Substitutions in a minibinder against ribosome-binding factor A

The target is ribosome-binding factor A from Methylobacterium.

Target sequence: MTEQEIRQVANEVLRETLGPHGFESADVRPAPDFDGEPSLHVTAHFRPKAGVTSGDASTRALSALRKRLLDKGEERFPYIRYDYPDDEVLGDDPSEPMPDRH

Starting binder sequence: SRKITLFIEAKNLGDGVLVRLRIVDGERRFEFIALAKGVYERISEIYGMRSSAAQQILNIVMKNADKNKREPPGSIIKKRKDIYVN

Modelled complex:
Amino acid sequence: MTEQEIRQVANEVLRETLGPHGFESADVRPAPDFDGEPSLHVTAHFRPKAGVTSGDASTRALSALRKRLLDKGEERFPYIRYDYPDDEVLGDDPSEPMPDRH
Amino acid sequence: SRKITLFIEAKNLGDGVLVRLRIVDGERRFEFIALAKGVYERISEIYGMRSSAAQQILNIVMKNADKNKREPPGSIIKKRKDIYVN
Repeated sequence: MTEQEIRQVANEVLRETLGPHGFESADVRPAPDFDGEPSLHVTAHFRPKAGVTSGDASTRALSALRKRLLDKGEERFPYIRYDYPDDEVLGDDPSEPMPDRH
Repeated sequence: SRKITLFIEAKNLGDGVLVRLRIVDGERRFEFIALAKGVYERISEIYGMRSSAAQQILNIVMKNADKNKREPPGSIIKKRKDIYVN
């Protein structure tokens, strides 16, 4: 597929799956992944002060996009990055008490 | 930035992918087993719903699961991956 066609599909799918969570638009960049395989890097842009995106919604968005692209013959895996304009630094403070040594 | 190391094992169950994920984050260690479609909820409980770590880990896990789905049922794929977060 062309980059423009992929961008159109990404916007359609992510509007369907992430629209209720404040999704506005998607950008697509073809580039190798962490293993050097041809891939698609998708950035999902959200409105300012967008609500909470559930883990279920994020998983459905990725699965739906992968399926739609495959159905159209695009085999490159779409990596989605979620761009929240109010989150300049994404903190990584573990809070899970499950491990016995933490 | 800090380094997080992932040990990912995915098994194709035919109707889904089972993932064993071990996370090493400095002195903190996390380990769980979940279906691939449930992994984000588990990761977001550890790192928060919108964190860069959760997003990067999810991307790597889902790609590994996607590869595993293209293998015969019963196939196992293992991956070790370092990521870097702020």

Every structure and binding outcome here is a computer prediction, not a measurement.

Design 1. Q: Do E to R at position 27, R to D at position 50 and I to Y at position 60 together favour or disfavour binding? A: They strongly disfavour predicted binding, so the start remains the running best. There, binder R50 forms a salt bridge with target D87, binder I60 rests on target F34, and binder E27 has no stable partner. An aspartate facing target D87 may be repelled, but the variant cannot be placed reliably and no single substitution can be blamed.

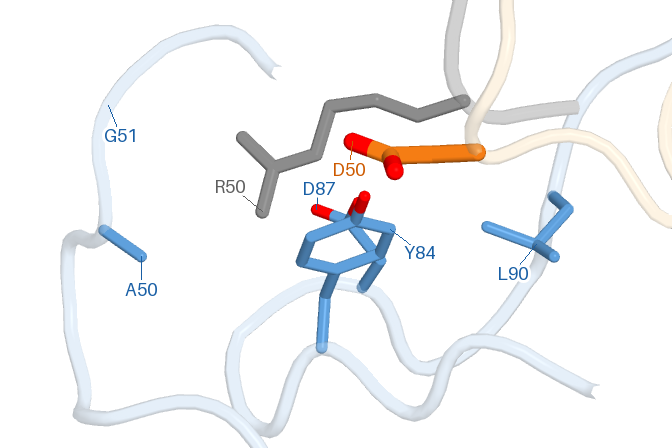
R to D at position 50, overlaid on the earlier pose near target Y84 and D87, with the old side chain gray, the new one orange and target residues blue. Here and below, any dashes link polar atoms that lie close in one sampled model; the text counts only contacts that most of the models share.

Design 2. Q: Would you keep or drop a variant with R to M at position 42, E to R at position 45 and M to R at position 49? A: Drop it; predicted binding suffers badly. Binder M49 lies against target V52 and S54 in the running best, while the other two positions make little or no contact. Burying a charge in place of methionine could be costly, though the new pose is too uncertain to confirm this.

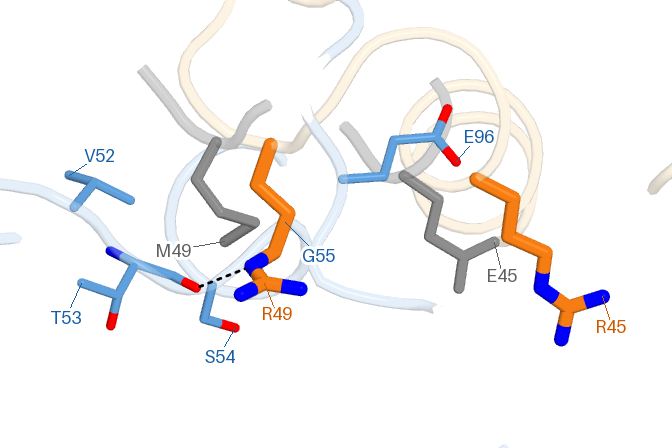
M to R at position 49 and E to R at position 45, with target V52, T53, S54, G55 and E96.

Design 3. Q: True or false: relative to the running best, A to Y at position 53 with K to V at position 81 would favour binding. A: True, by prediction, and this becomes the running best. Binder Y53 only grazes target D92 and D93, losing the alanine's packing and backbone hydrogen bond to D92. Binder V81 sits against target F34, as the lysine does. A nonpolar side chain may suit that ring better, but the two substitutions are not tested apart.

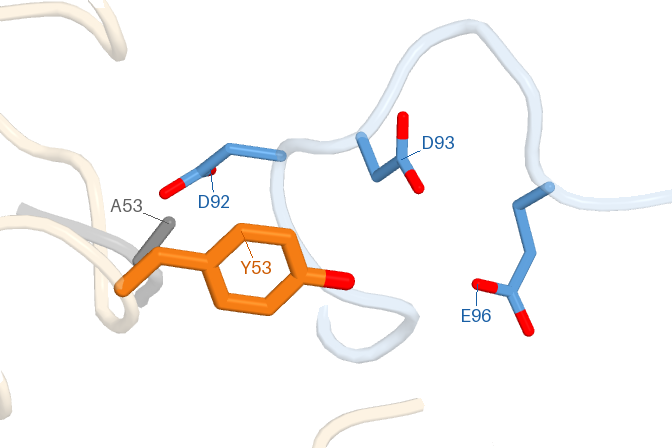
A to Y at position 53, with target D92, D93 and E96.

Design 4. Q: Is the variant with R to L at position 70 predicted to bind more strongly? A: No, it appears to bind more weakly, and is set aside. Binder R70, in the second helix, sits near the like-charged target R66, so removing it might seem helpful. Yet leucine finds no lasting contact, binder D66 leaves target F77, and the salt bridge to target E37 from binder K67 gives way to one from K69. These neighbouring changes may outweigh any relief from repulsion.

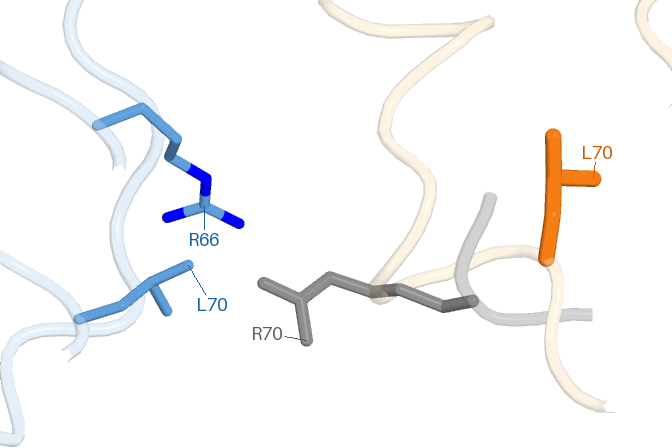
R to L at position 70, with target R66 and L70.

Design 5. Q: Comment on whether Y to G at position 40 favours or disfavours binding. A: It favours predicted binding and is carried forward. Binder Y40, in the first helix, leans on target G55 and S58. With glycine the binder repositions, and its backbone here hydrogen bonds to target T59, although binder M49 loses target S54. The bulky ring may have been keeping the binder from settling against this target helix.

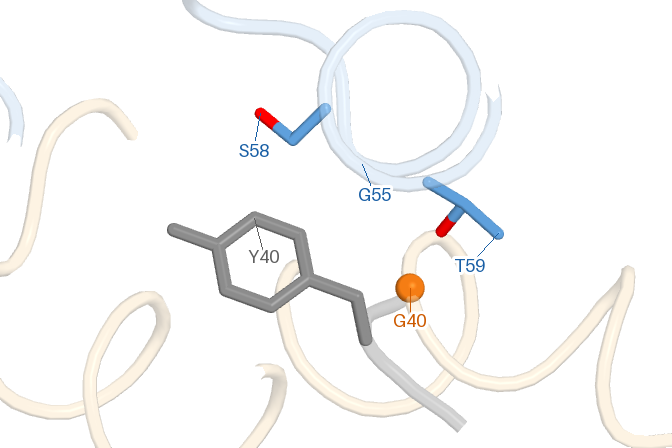
Y to G at position 40, with target G55, S58 and T59.

Design 6. Q: Would you keep or drop G to D at position 48? A: Keep it; modelled binding improves, giving a new running best. Neither residue at this loop position holds a contact with the target. The pose moves, however, and binder E41 gains hydrogen bonds to target S54 and the G55 backbone, along with packing on G55. The benefit is probably indirect, perhaps because aspartate restricts a loop that glycine leaves flexible.

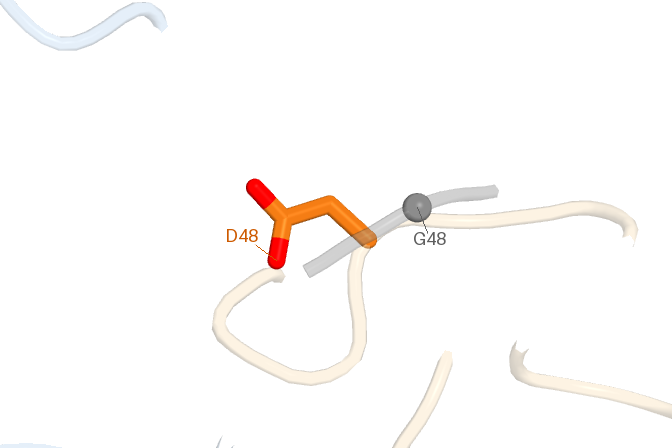
G to D at position 48, with no target residue near enough to draw.

Design 7. Q: True or false: E to K at position 41, Y to A at position 53 and N to I at position 64 would together favour binding. A: True in the prediction, and all three enter the running best. Binder K41 gives up the glutamate's hydrogen bonds to target S54, G55 and D56, and the restored A53 has no stable partner. Unlike the asparagine, binder I64 reaches target F34, as does binder K63 in the adjusted pose. Fuller cover of that ring is a plausible explanation, though it is not isolated.

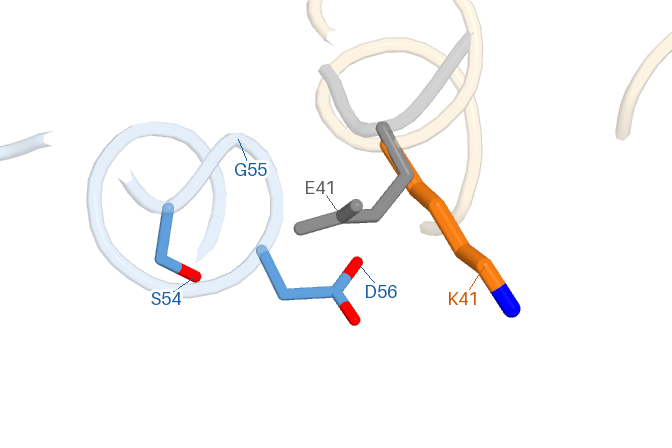
E to K at position 41, with target S54, G55 and D56.

Design 8. Q: Is a variant with R to Q at position 50 and Q to E at position 55 predicted to bind more strongly? A: No, it appears comparable, and the running best stands. Binder Q50 still touches target Y84 but loses the arginine's other contacts, including the bridge to target D87. Binder E55 preserves the hydrogen bond to the target Y82 backbone and adds packing against target R81. The gain may offset the loss, or the bridge may be dispensable.

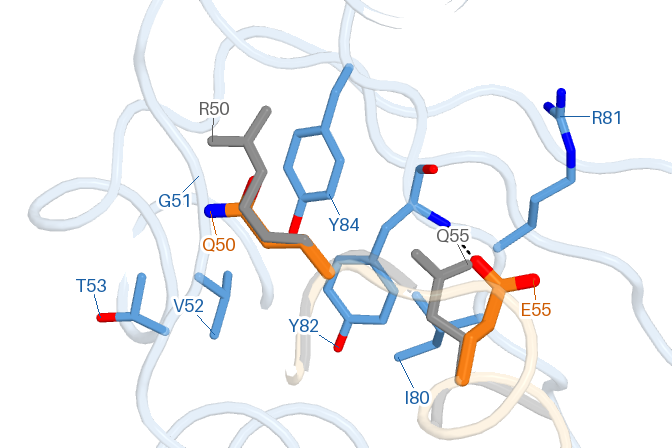
R to Q at position 50 and Q to E at position 55, with target T53, R81, Y82 and Y84.

Design 9. Q: Do A to P at position 36 and K to E at position 41 favour or disfavour binding? A: They are predicted to do neither, and are not retained. Before and after, binder position 36 only brushes target T59, and position 41 only brushes target G55 and D56. Such marginal contact may explain why even a charge reversal is tolerated.

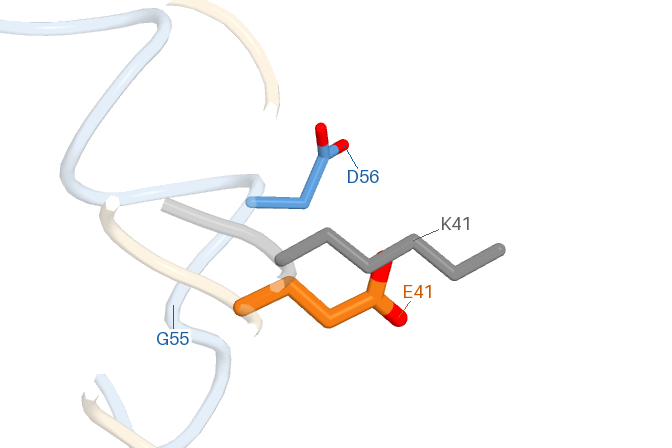
K to E at position 41, with target G55 and D56.

Design 10. Q: Would you keep or drop S to T at position 44, S to D at position 52 and I to M at position 60? A: Either way; computed binding hardly shifts, so the running best stays. Binder T44 and D52 make little or no contact. Binder M60 keeps target F34 and adds target Y79, but binder K63 and I64 come off F34, and K63 loses its bridge to target D33. The design seems to trade one set of contacts for another.

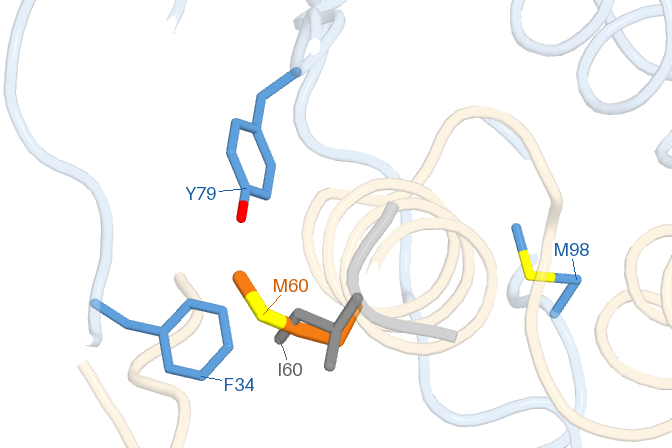
I to M at position 60, with target F34, Y79 and M98.

Design 11. Q: True or false: S to E at position 44 would favour binding. A: False; predicted binding is essentially unaffected, and serine stays. Where serine skims target G55, binder E44 lies against target S54 and G55 and hydrogen bonds to the G55 backbone. Meanwhile, binder M49 and R50 both lose target T53, which may cancel the benefit.

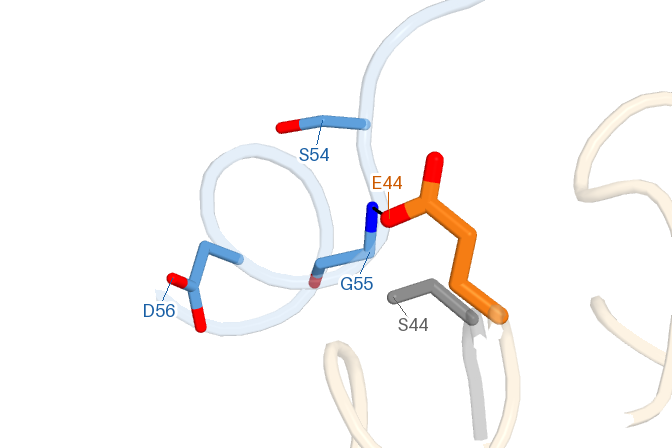
S to E at position 44, with target S54, G55 and D56.

Design 12. Q: Is a variant with K to R at position 41 and V to L at position 81 predicted to bind more strongly? A: No, it appears similar, and is not adopted. Binder R41 turns a glancing contact into a salt bridge with target D56, and binder L81 takes over the valine's contact with target F34. Binder R50 loses its hydrogen bond to the target A50 backbone. The new bridge may gain little because both charges must shed water to pair.

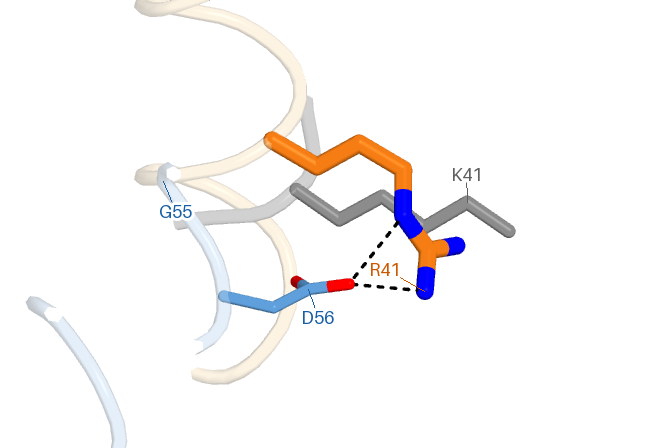
K to R at position 41, with target G55 and D56.

Design 13. Q: Comment on whether K to Y at position 41, M to W at position 49 and R to W at position 70 favour or disfavour binding. A: They sharply disfavour predicted binding and are discarded. Binder Y41 remains peripheral, and W70 scarcely reaches target R66 and L70. Binder W49 spreads over target V52, T53 and S54 instead of the methionine's T53 and G55, while binder R50 loses target T53. Loop crowding may contribute, as may losing binder R70, whose replacement also hurts in design 4.

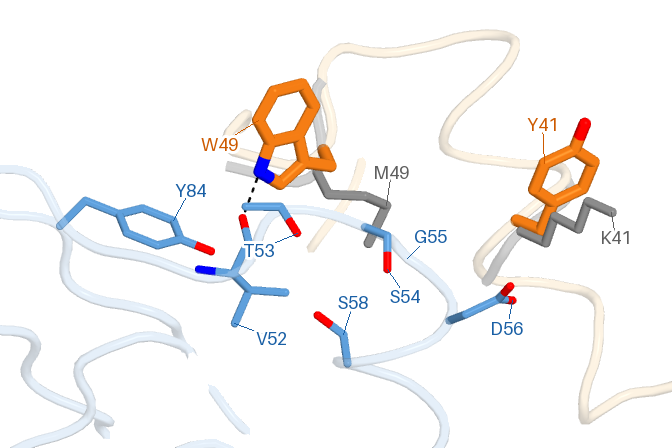
M to W at position 49 and K to Y at position 41, with target V52, T53, S54, G55 and D56.

Design 14. Q: Would you keep or drop G to P at position 40, M to A at position 49 and R to E at position 50? A: Drop them; expected binding falls steeply. Binder P40 touches target T59 without the glycine's hydrogen bond, and binder A49 makes only faint contact. Binder E50 meets target V52 but loses Y84 and D87, while binder L58 and M62 lose target S58 and T59, respectively. Lost packing and reversed charge could both matter.

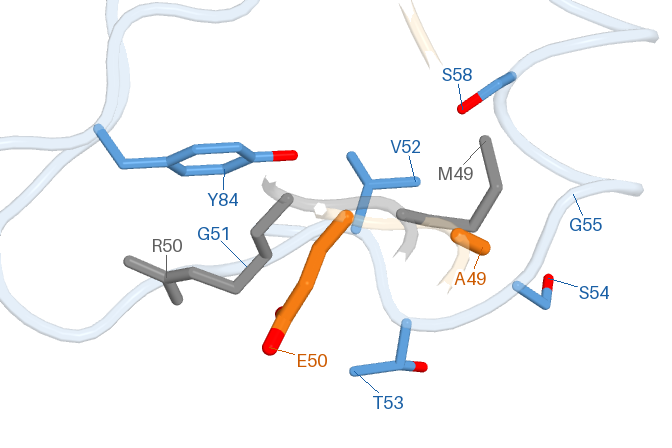
R to E at position 50 and M to A at position 49, with target V52, T53, G55 and Y84.

Design 15. Q: True or false: K to S at position 41 with V to M at position 81 would favour binding. A: False; modelled binding is about the same, and the running best is unchanged. Binder S41 grazes target G55 and D56 as lysine does, and binder M81 meets target F34 as valine does. Position 81 appears to accept several nonpolar shapes.

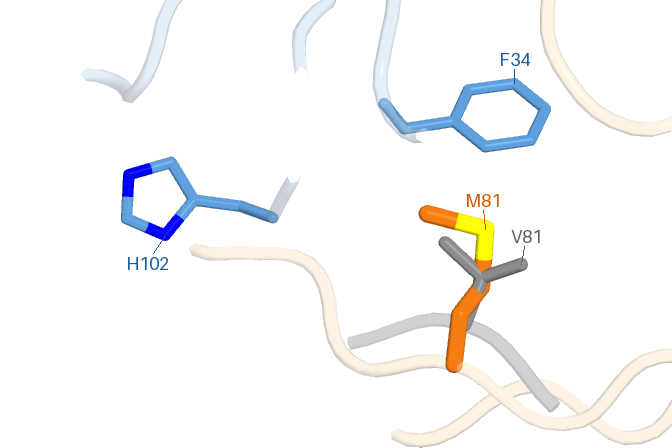
V to M at position 81, with target F34 and H102.

Design 16. Q: Is a variant with S to R at position 1, R to F at position 50 and K to L at position 63 predicted to bind more strongly? A: No, it appears to bind far more weakly, and is dropped. Binder position 1 stays off the interface. Binder F50 and L63 retain some packing, but position 50 loses its salt bridge to target D87, and position 63 its bridges to target D33 and E37. Nonpolar contact apparently cannot replace these charge pairs all at once.

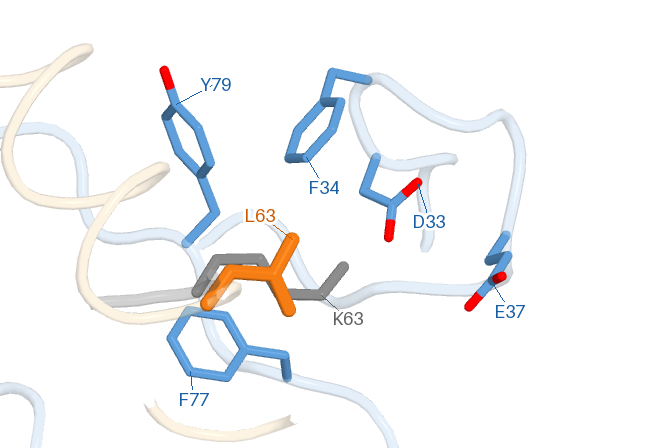
K to L at position 63, with target D33, F34, E37, F77 and Y79.

Design 17. Q: Does Y to Q at position 84 favour or disfavour binding? A: It does neither in the prediction, so tyrosine stays. Neither side chain at this binder strand position engages the target consistently, which probably explains the indifference.

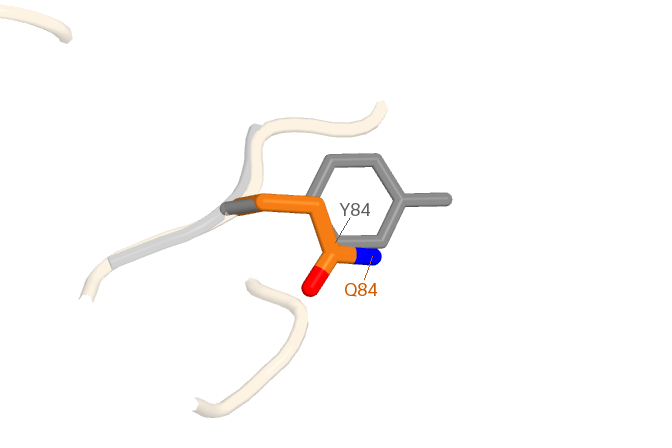
Y to Q at binder position 84, with no target residue near enough to draw.

The overall best is design 7, predicted to bind far better than the start, with a confidently modelled interface. It carries Y to G at position 40, E to K at position 41, G to D at position 48, N to I at position 64 and K to V at position 81.

Its sequence: SRKITLFIEAKNLGDGVLVRLRIVDGERRFEFIALAKGVGKRISEIYDMRSSAAQQILNIVMKIADKNKREPPGSIIKKRVDIYVN

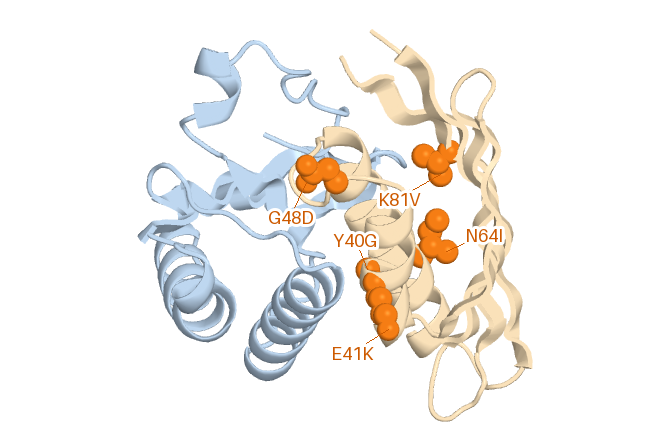
The final complex, with the target pale blue, the binder pale orange and side chains that differ from the start as orange spheres.

The predictions favour a binder whose second helix carries most of the interface. Binder Q55 and N59 hydrogen bond to the target backbone at Y82 and I80, and nonpolar binder L58 and M62 lie on the target helix at S58, T59 and L62. Positive binder K63 and K67 meet the acidic patch of target D33 and E37, while negative binder D66 pairs with target R66. Around target F34, the favoured arrangement is nonpolar: binder I60, I64 and valine, leucine or methionine at 81.

Elsewhere on the binder, the predictions favour glycine over tyrosine at 40 and aspartate over glycine at 48, while 41 accepts varied polar side chains. They favour leaving binder M49 and R50 on the target surface around T53, Y84 and D87. Every steep decline alters at least one of these two, always alongside other substitutions, although glutamine at 50 is tolerated with glutamate at 55. They argue against leucine at 70 and, less separably, against an acid at 50, a drastic change of size or charge at 49, and removing the positive charges at 50 and 63 together.